# Shaping a nanobody interface against PrtN

## The starting design

The design is a 116-residue nanobody set against the pyocin activator protein PrtN from Gammaproteobacteria. All structures and binding outcomes here are model predictions, and experiments might show something different.

Target sequence: MSAESSNAIDSEIPLGRLASIRARYGELLDLEQLADFYRYPSVHAVRKAHQRGTLPVKLHRFPRKTGFYAKAEDVAKSVDDMIDV

Starting nanobody: EVQLVESGGGLVQAGGSLRLSCAASGSTSNIILTGWYRQAPGKQRVVVASILSIGLIFYSNSVKGRFTISRDNAKNTVYLQMNSLKPEDTAVYYCWLVLAGMPKYWGQGTQVTVSS

Predicted structure:
Amino acid sequence: MSAESSNAIDSEIPLGRLASIRARYGELLDLEQLADFYRYPSVHAVRKAHQRGTLPVKLHRFPRKTGFYAKAEDVAKSVDDMIDV
Amino acid sequence: EVQLVESGGGLVQAGGSLRLSCAASGSTSNIILTGWYRQAPGKQRVVVASILSIGLIFYSNSVKGRFTISRDNAKNTVYLQMNSLKPEDTAVYYCWLVLAGMPKYWGQGTQVTVSS
């Protein structure tokens, strides 16, 4: 993978979408971070979206972690899917 | 709901500049992603630029370095500053946005025509 130029207008290094999400949130996003990313008003709203099947990403449980998480790679893909339509 | 109104299109000579505006009204606090598509005659609608609510920006390769997307959150308005315009940029430009759990909303489009 080639290095990208750092001369983007907002002075942000032009990372790929996944790399940018990882830099901000890490590899896994908890429900509070998903609410922040997708602009849900609360964790409860994220849970409701999940129950209704309208949350753009899958939720997982992981060993030695409490609660549900989404993978940063799936969050990045969800944005790509929003753009393609 | 959300209403989108584009403005700023028109006729401009090659090398010139235009600034497109897209004002959003209604329930705008939940916008995840907004941006601009364009559709040239007989072509498919393609993405030009997009901006996430968290500030991440994407440009298509054909406009990088010439176009700048920005947001004014106080006015709920997204802008596309288009510099160094070429005849190939001639298209209808559509503003669009996505809210969580909702289909994509589109503006009516604004014509940009770049003459030699």

Numbering runs sequentially along each chain and follows no antibody scheme.

The binder's CDR2 loop lies against target S20, R24, F37, R39 and V79. Binder I32 and L33 in CDR1, W96 and V98 in CDR3, and framework V47 together cover a hydrophobic patch around target M82 and I83. Binder Y37 and K104 hydrogen-bond to the target backbone near its C-terminus.

Each candidate makes substitutions in the parent sequence, the best design so far, and is compared with it.

## CDR2 and its neighbours

The S53L+I54N variant should bind far less tightly than the parent sequence, according to the prediction. In the parent, these CDR2 residues rest on target R39 (S53) and on R24 and F37 (I54). The candidate has no reliable pose, so its contacts are unknown. Leucine may crowd R39, or polar asparagine may suit the aromatic F37 poorly.

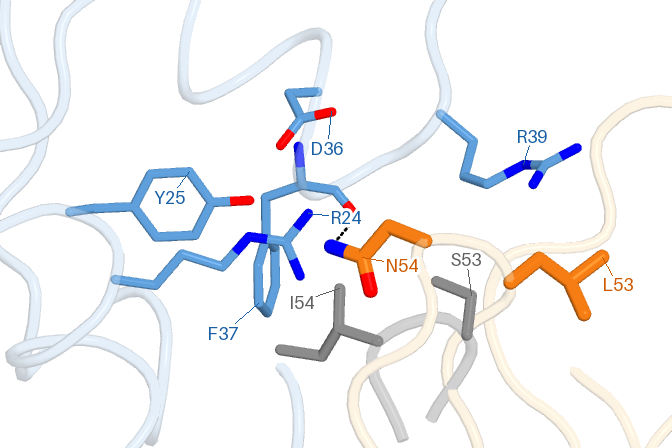
S53L+I54N near target R24, F37 and R39, with old side chains gray, new ones orange and target residues blue. Throughout, dashed lines are the polar contacts of just the one model drawn; the description keeps to bonds found in a majority of the models.

The L33V+L52K variant probably binds much less strongly in the model, which again finds no dependable pose. Binder L33 normally meets target V79, M82 and I83, while L52 meets F37 and V79. Shortening one leucine and replacing the other with a charged residue plausibly undermines this nonpolar surface.

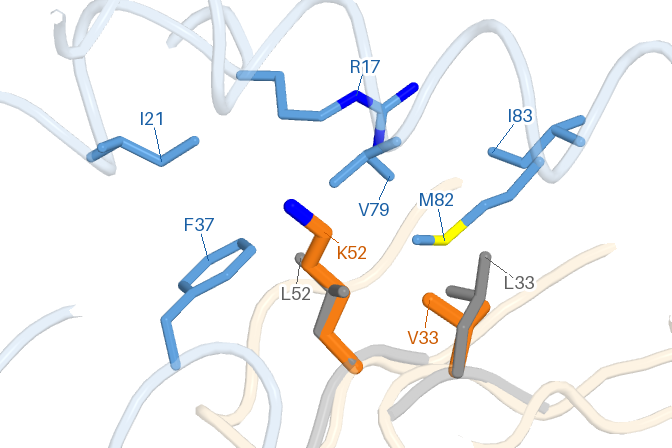
L33V+L52K laid onto the parent's pose, near target F37, V79, M82 and I83.

Carrying S50L+L56F, the binder is predicted to bind worse. In the parent's CDR2, S50 only grazes target I83, and L56 rests on target S20. Both substitutions add bulk, which may not fit, but the pose is too uncertain to tell.

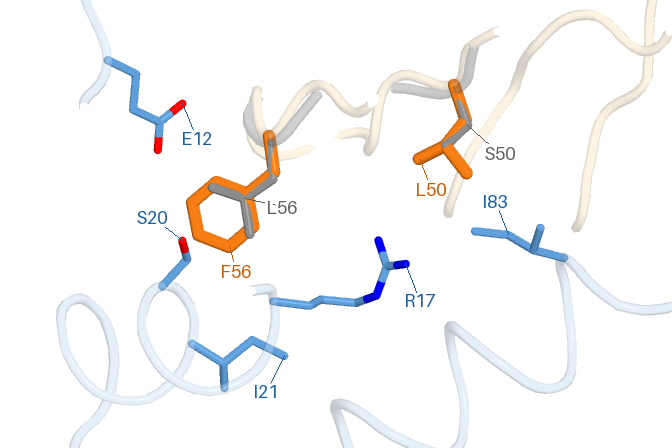
S50L+L56F laid onto the parent's pose, near target R17, S20, I21 and I83.

The S53A variant is expected to bind more tightly. Alanine keeps serine's contact with target R39, and neighbouring binder I54 now also reaches target Y25. A small side chain seems sufficient here, and removing the hydroxyl may lower the cost of shedding water. S53A enters the parent sequence.

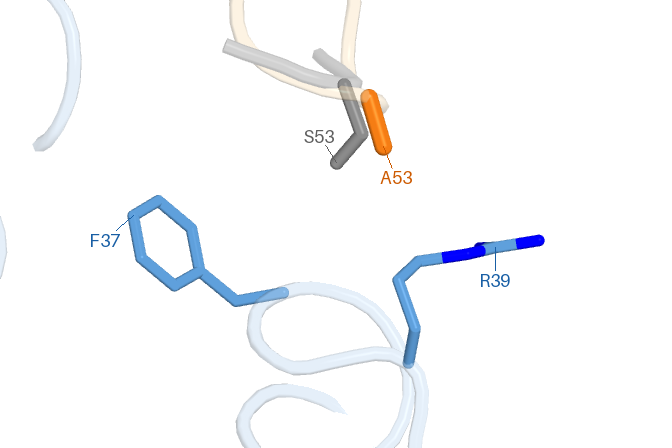
S53A beside target F37 and R39.

The L56A variant probably binds about as strongly as the parent, by this prediction. Alanine scarcely reaches target S20, where leucine packed, and binder I54 loses a backbone hydrogen bond to target R24. These losses apparently cost little in this pose. The parent keeps L56.

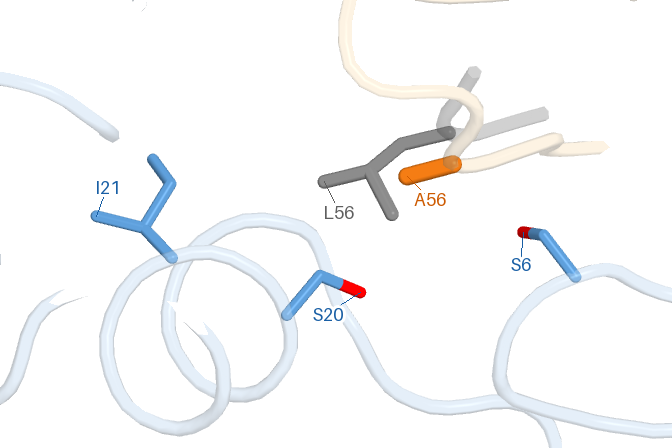
L56A near target S20 and I21.

## Around target residues 36 to 41

Carrying I54V+A100G, the binder is predicted to bind better. Valine keeps the backbone hydrogen bond to target R24 and the contact with F37, but trades packing on R24 and Y25 for D36. In CDR3, A100 rested on target Y40, whereas glycine only brushes Y38.

The pose shifts: binder L56 gains target I21, F58 gains S20 and W96 gains M82, although K104 loses its hydrogen bond to I83. Smaller side chains may let the nanobody settle more closely, but neither substitution can be credited alone. Both are carried forward.

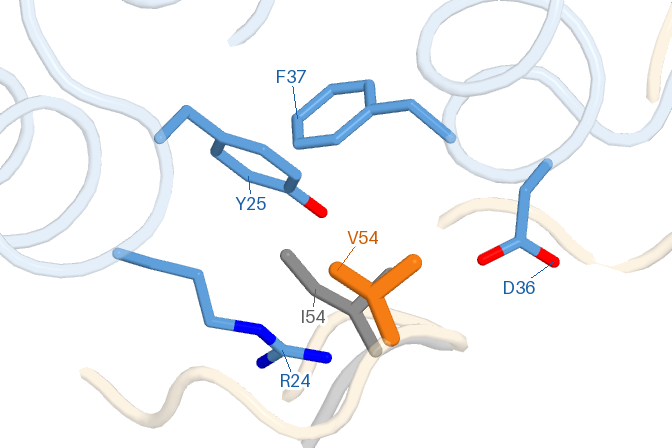
I54V among target R24, Y25, D36 and F37.

The V54I+G100Y variant should bind far less tightly in the model. The restored isoleucine packs on target R24 in place of D36, and tyrosine reaches target R39, Y40 and P41. The pose moves again. Binder K104 gains target V85, but I32 loses R39, and L56 and F58 lose I21 and S20. The added bulk seems to make local contacts at the expense of the wider fit.

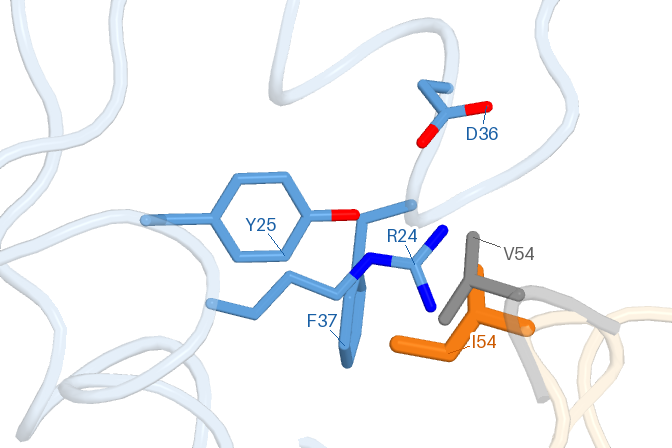
V54I among target R24, Y25, D36 and F37.

## The M82 patch and the helix at S20

The I31V+L33I variant is predicted to bind more strongly. Both CDR1 positions keep their partners: residue 31 still grazes target R39, and residue 33 still packs on M82 and I83. Binder K104 recovers its hydrogen bond to the I83 backbone, while it and W96 stop packing on M82. Isoleucine may fit the patch better, but the contacts give no clear explanation. Both substitutions join the parent sequence.

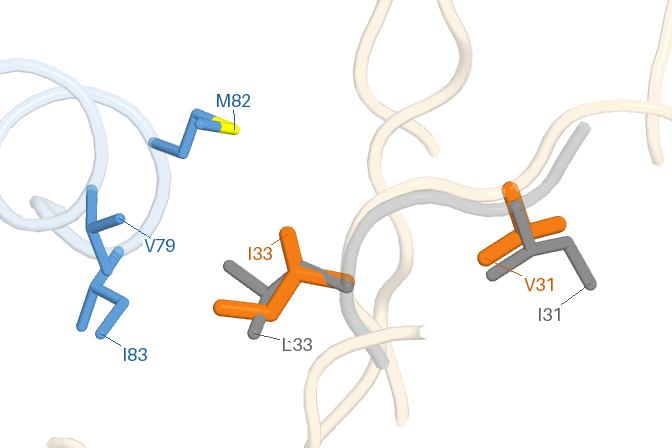
I31V+L33I, with target V79, M82 and I83 drawn.

Carrying F58S+V98I, the binder is expected to bind much worse. The F58 ring lay on target R17 and S20, whereas serine hardly meets R17. Residue 98 stays on target M82, but the pose shifts and binder I32 and I33 both lose that methionine. Binder K64 loses target P14 too, while L52 gains V79. Either removing the ring or crowding M82 could be responsible.

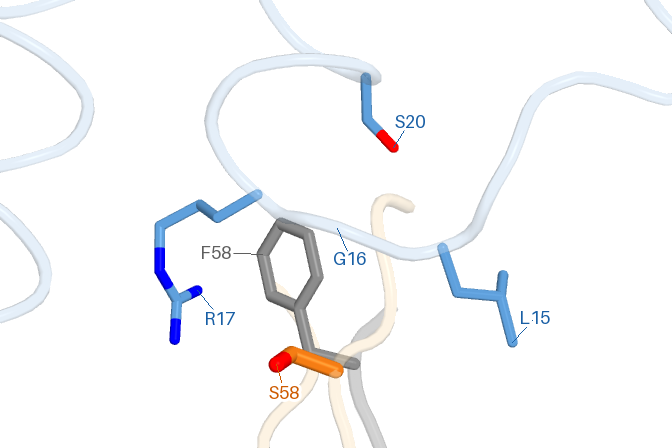
F58S near target L15, G16, R17 and S20.

The L56I+G100I variant should bind less tightly, the model suggests. Residue 56 adds target S20 to its I21 contact, and I100 packs on target Y38, Y40 and P56, where glycine made little contact. However, CDR3 residue M102 loses target M82. A branched side chain at position 100 may disturb a loop shape that glycine permits.

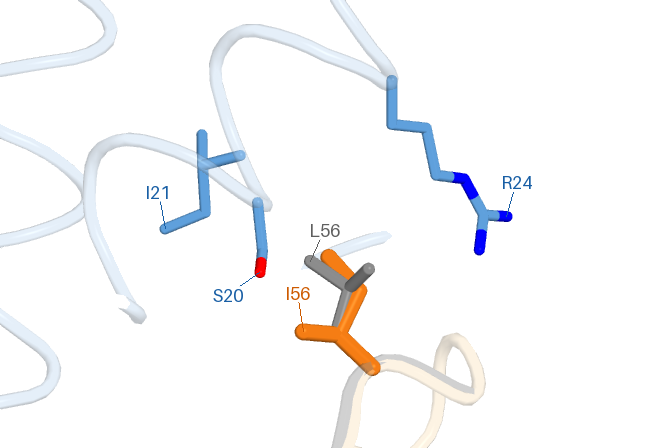
L56I near target S20, I21 and R24, with the parent laid onto the new pose.

The L56I+V98I variant probably binds far less strongly in the prediction. Both isoleucines extend their reach, I56 from target I21 to S20 and R24, and I98 from M82 to I83. Meanwhile binder I33 and M102 lose M82, and V47 loses I83. The new contacts seem to displace more useful ones.

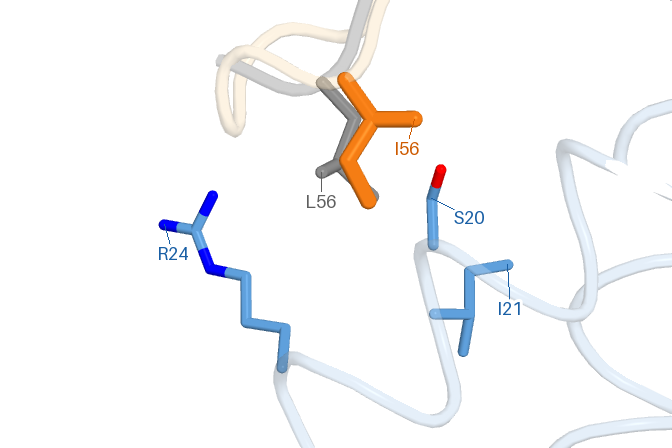
L56I near target S20, I21 and R24.

Carrying I32L+L56I, the binder is predicted to bind much worse. Leucine keeps target Y38 and M82 but loses R39. I56 again adds S20, and binder K64 loses target P14. These modest changes do not fully explain so large a drop, though exchanging leucine and isoleucine does move the side chain's branch point and alter its fit.

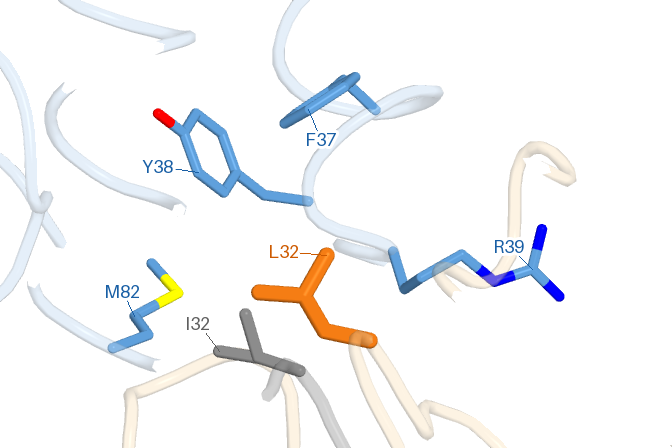
I32L among target F37, Y38, R39 and M82.

The V98I variant is expected to bind far less tightly, so this substitution is enough by itself to cause a large predicted loss. Isoleucine packs on target M82 as valine did, but binder I33 loses M82 and K64 loses P14, while L52 gains V79. The extra carbon probably does not fit comfortably among the side chains sharing the methionine.

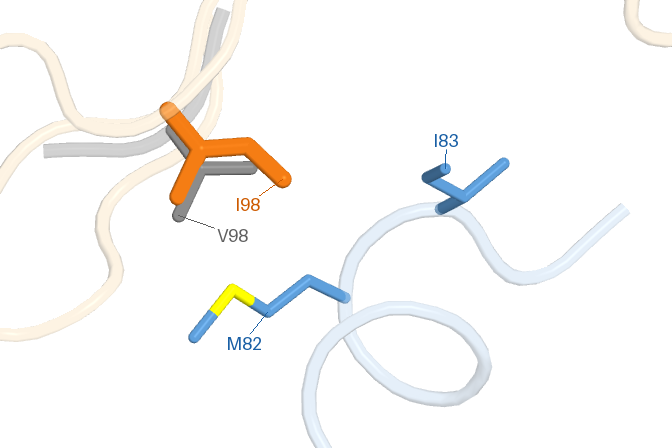
V98I beside target M82 and I83.

## Around target Y38 and the C-terminus

The F58S+G100I variant is predicted to bind less strongly. Serine again gives up the ring's packing on target R17 and S20, and I100 again reaches Y38, Y40 and P56. In the shifted pose, binder S50 hydrogen-bonds to R17 and L52 gains V79, but I33 and M102 lose M82, and K64 loses P14. Both G100I candidates thus separate M102 from M82, which may contribute to their outcomes.

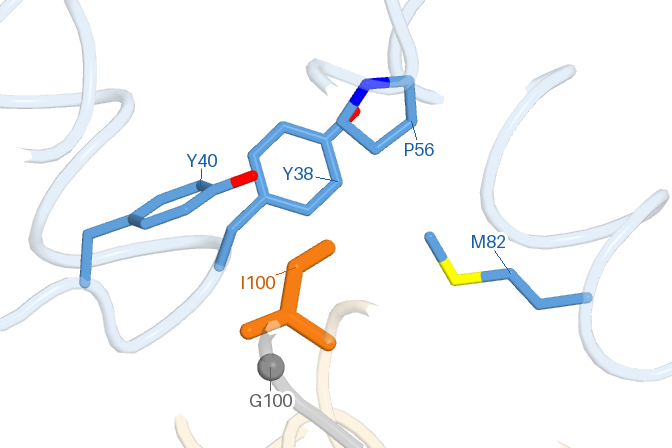
G100I among target Y38, Y40, P56 and M82.

Carrying I32L+V98I, the binder is computed to bind far worse. Residue 32 keeps target Y38, R39 and M82, and residue 98 keeps M82. Only binder L56 loses a partner, target I21. The contacts explain little here, but the outcome matches that of V98I alone, so I32L need not be the cause.

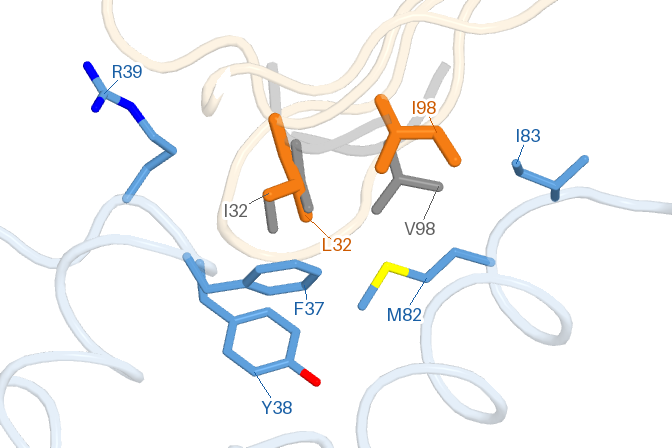
I32L+V98I near target Y38, R39, M82 and I83.

The N30Y+W96M variant should bind far less tightly in the model. In CDR1, tyrosine only skims target R39 and P41, adding little over asparagine. In CDR3, W96 covered target I83, whereas methionine merely grazes M82. Binder I32 also loses M82, and K104 loses its hydrogen bond to I83. Removing the broad tryptophan ring is the likelier cause, though it is not tested alone.

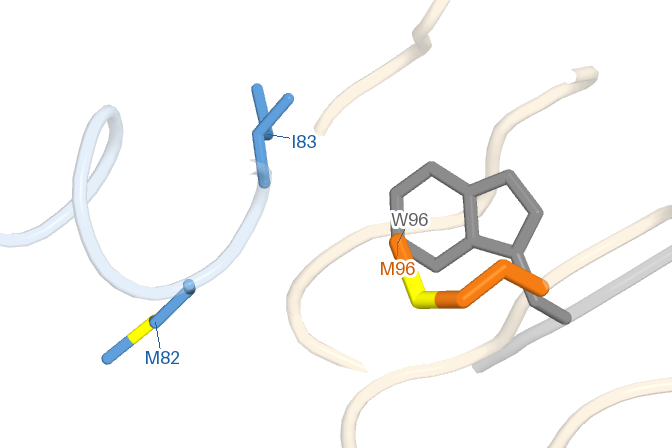
W96M beside target M82 and I83.

## The resulting complex

The best design overall carries I31V, L33I, S53A, I54V and A100G. It is predicted to bind far better than the starting nanobody, and its interface is modelled with confidence.

Final sequence: EVQLVESGGGLVQAGGSLRLSCAASGSTSNVIITGWYRQAPGKQRVVVASILAVGLIFYSNSVKGRFTISRDNAKNTVYLQMNSLKPEDTAVYYCWLVLGGMPKYWGQGTQVTVSS

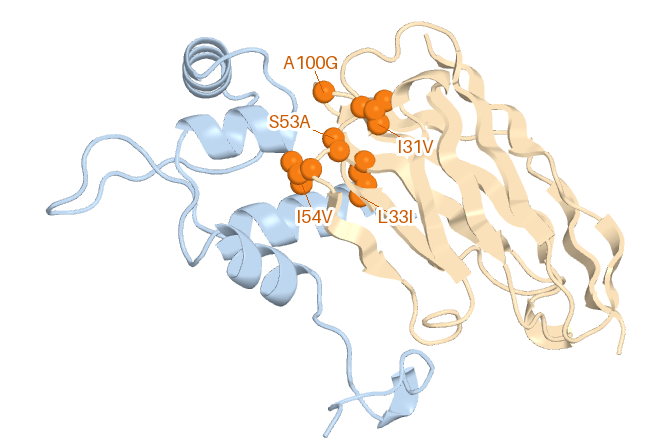
The final complex, with the target pale blue, the binder pale orange and side chains that differ from the start as orange spheres.

## What PrtN wants from a binder

The predictions favor close hydrophobic packing around target M82 and I83, supplied by binder I32, I33, V47, W96, V98 and M102. Binder Y37 and K104 add hydrogen bonds to the adjacent target backbone. The clearest size preference is valine over isoleucine at position 98.

Along target D36 to R39, the favored CDR2 is compact and nonpolar: L52 on F37, A53 on R39, and V54 on D36 and F37, with a backbone hydrogen bond to R24. Binder L56 and aromatic F58 cover the helix bearing target R17, S20 and I21, although position 56 tolerates alanine in an earlier pose. Glycine is the favored residue at binder position 100.

The predictions argue against bulk at binder positions 53 and 100, a charge at 52, leucine at 32, isoleucine at 56, and removing the rings at 58 and 96. These warnings all come from paired substitutions and remain tentative. Overall, the model favors small adjustments that preserve the shared packing on M82 and I83 over larger side chains that simply touch more of the target.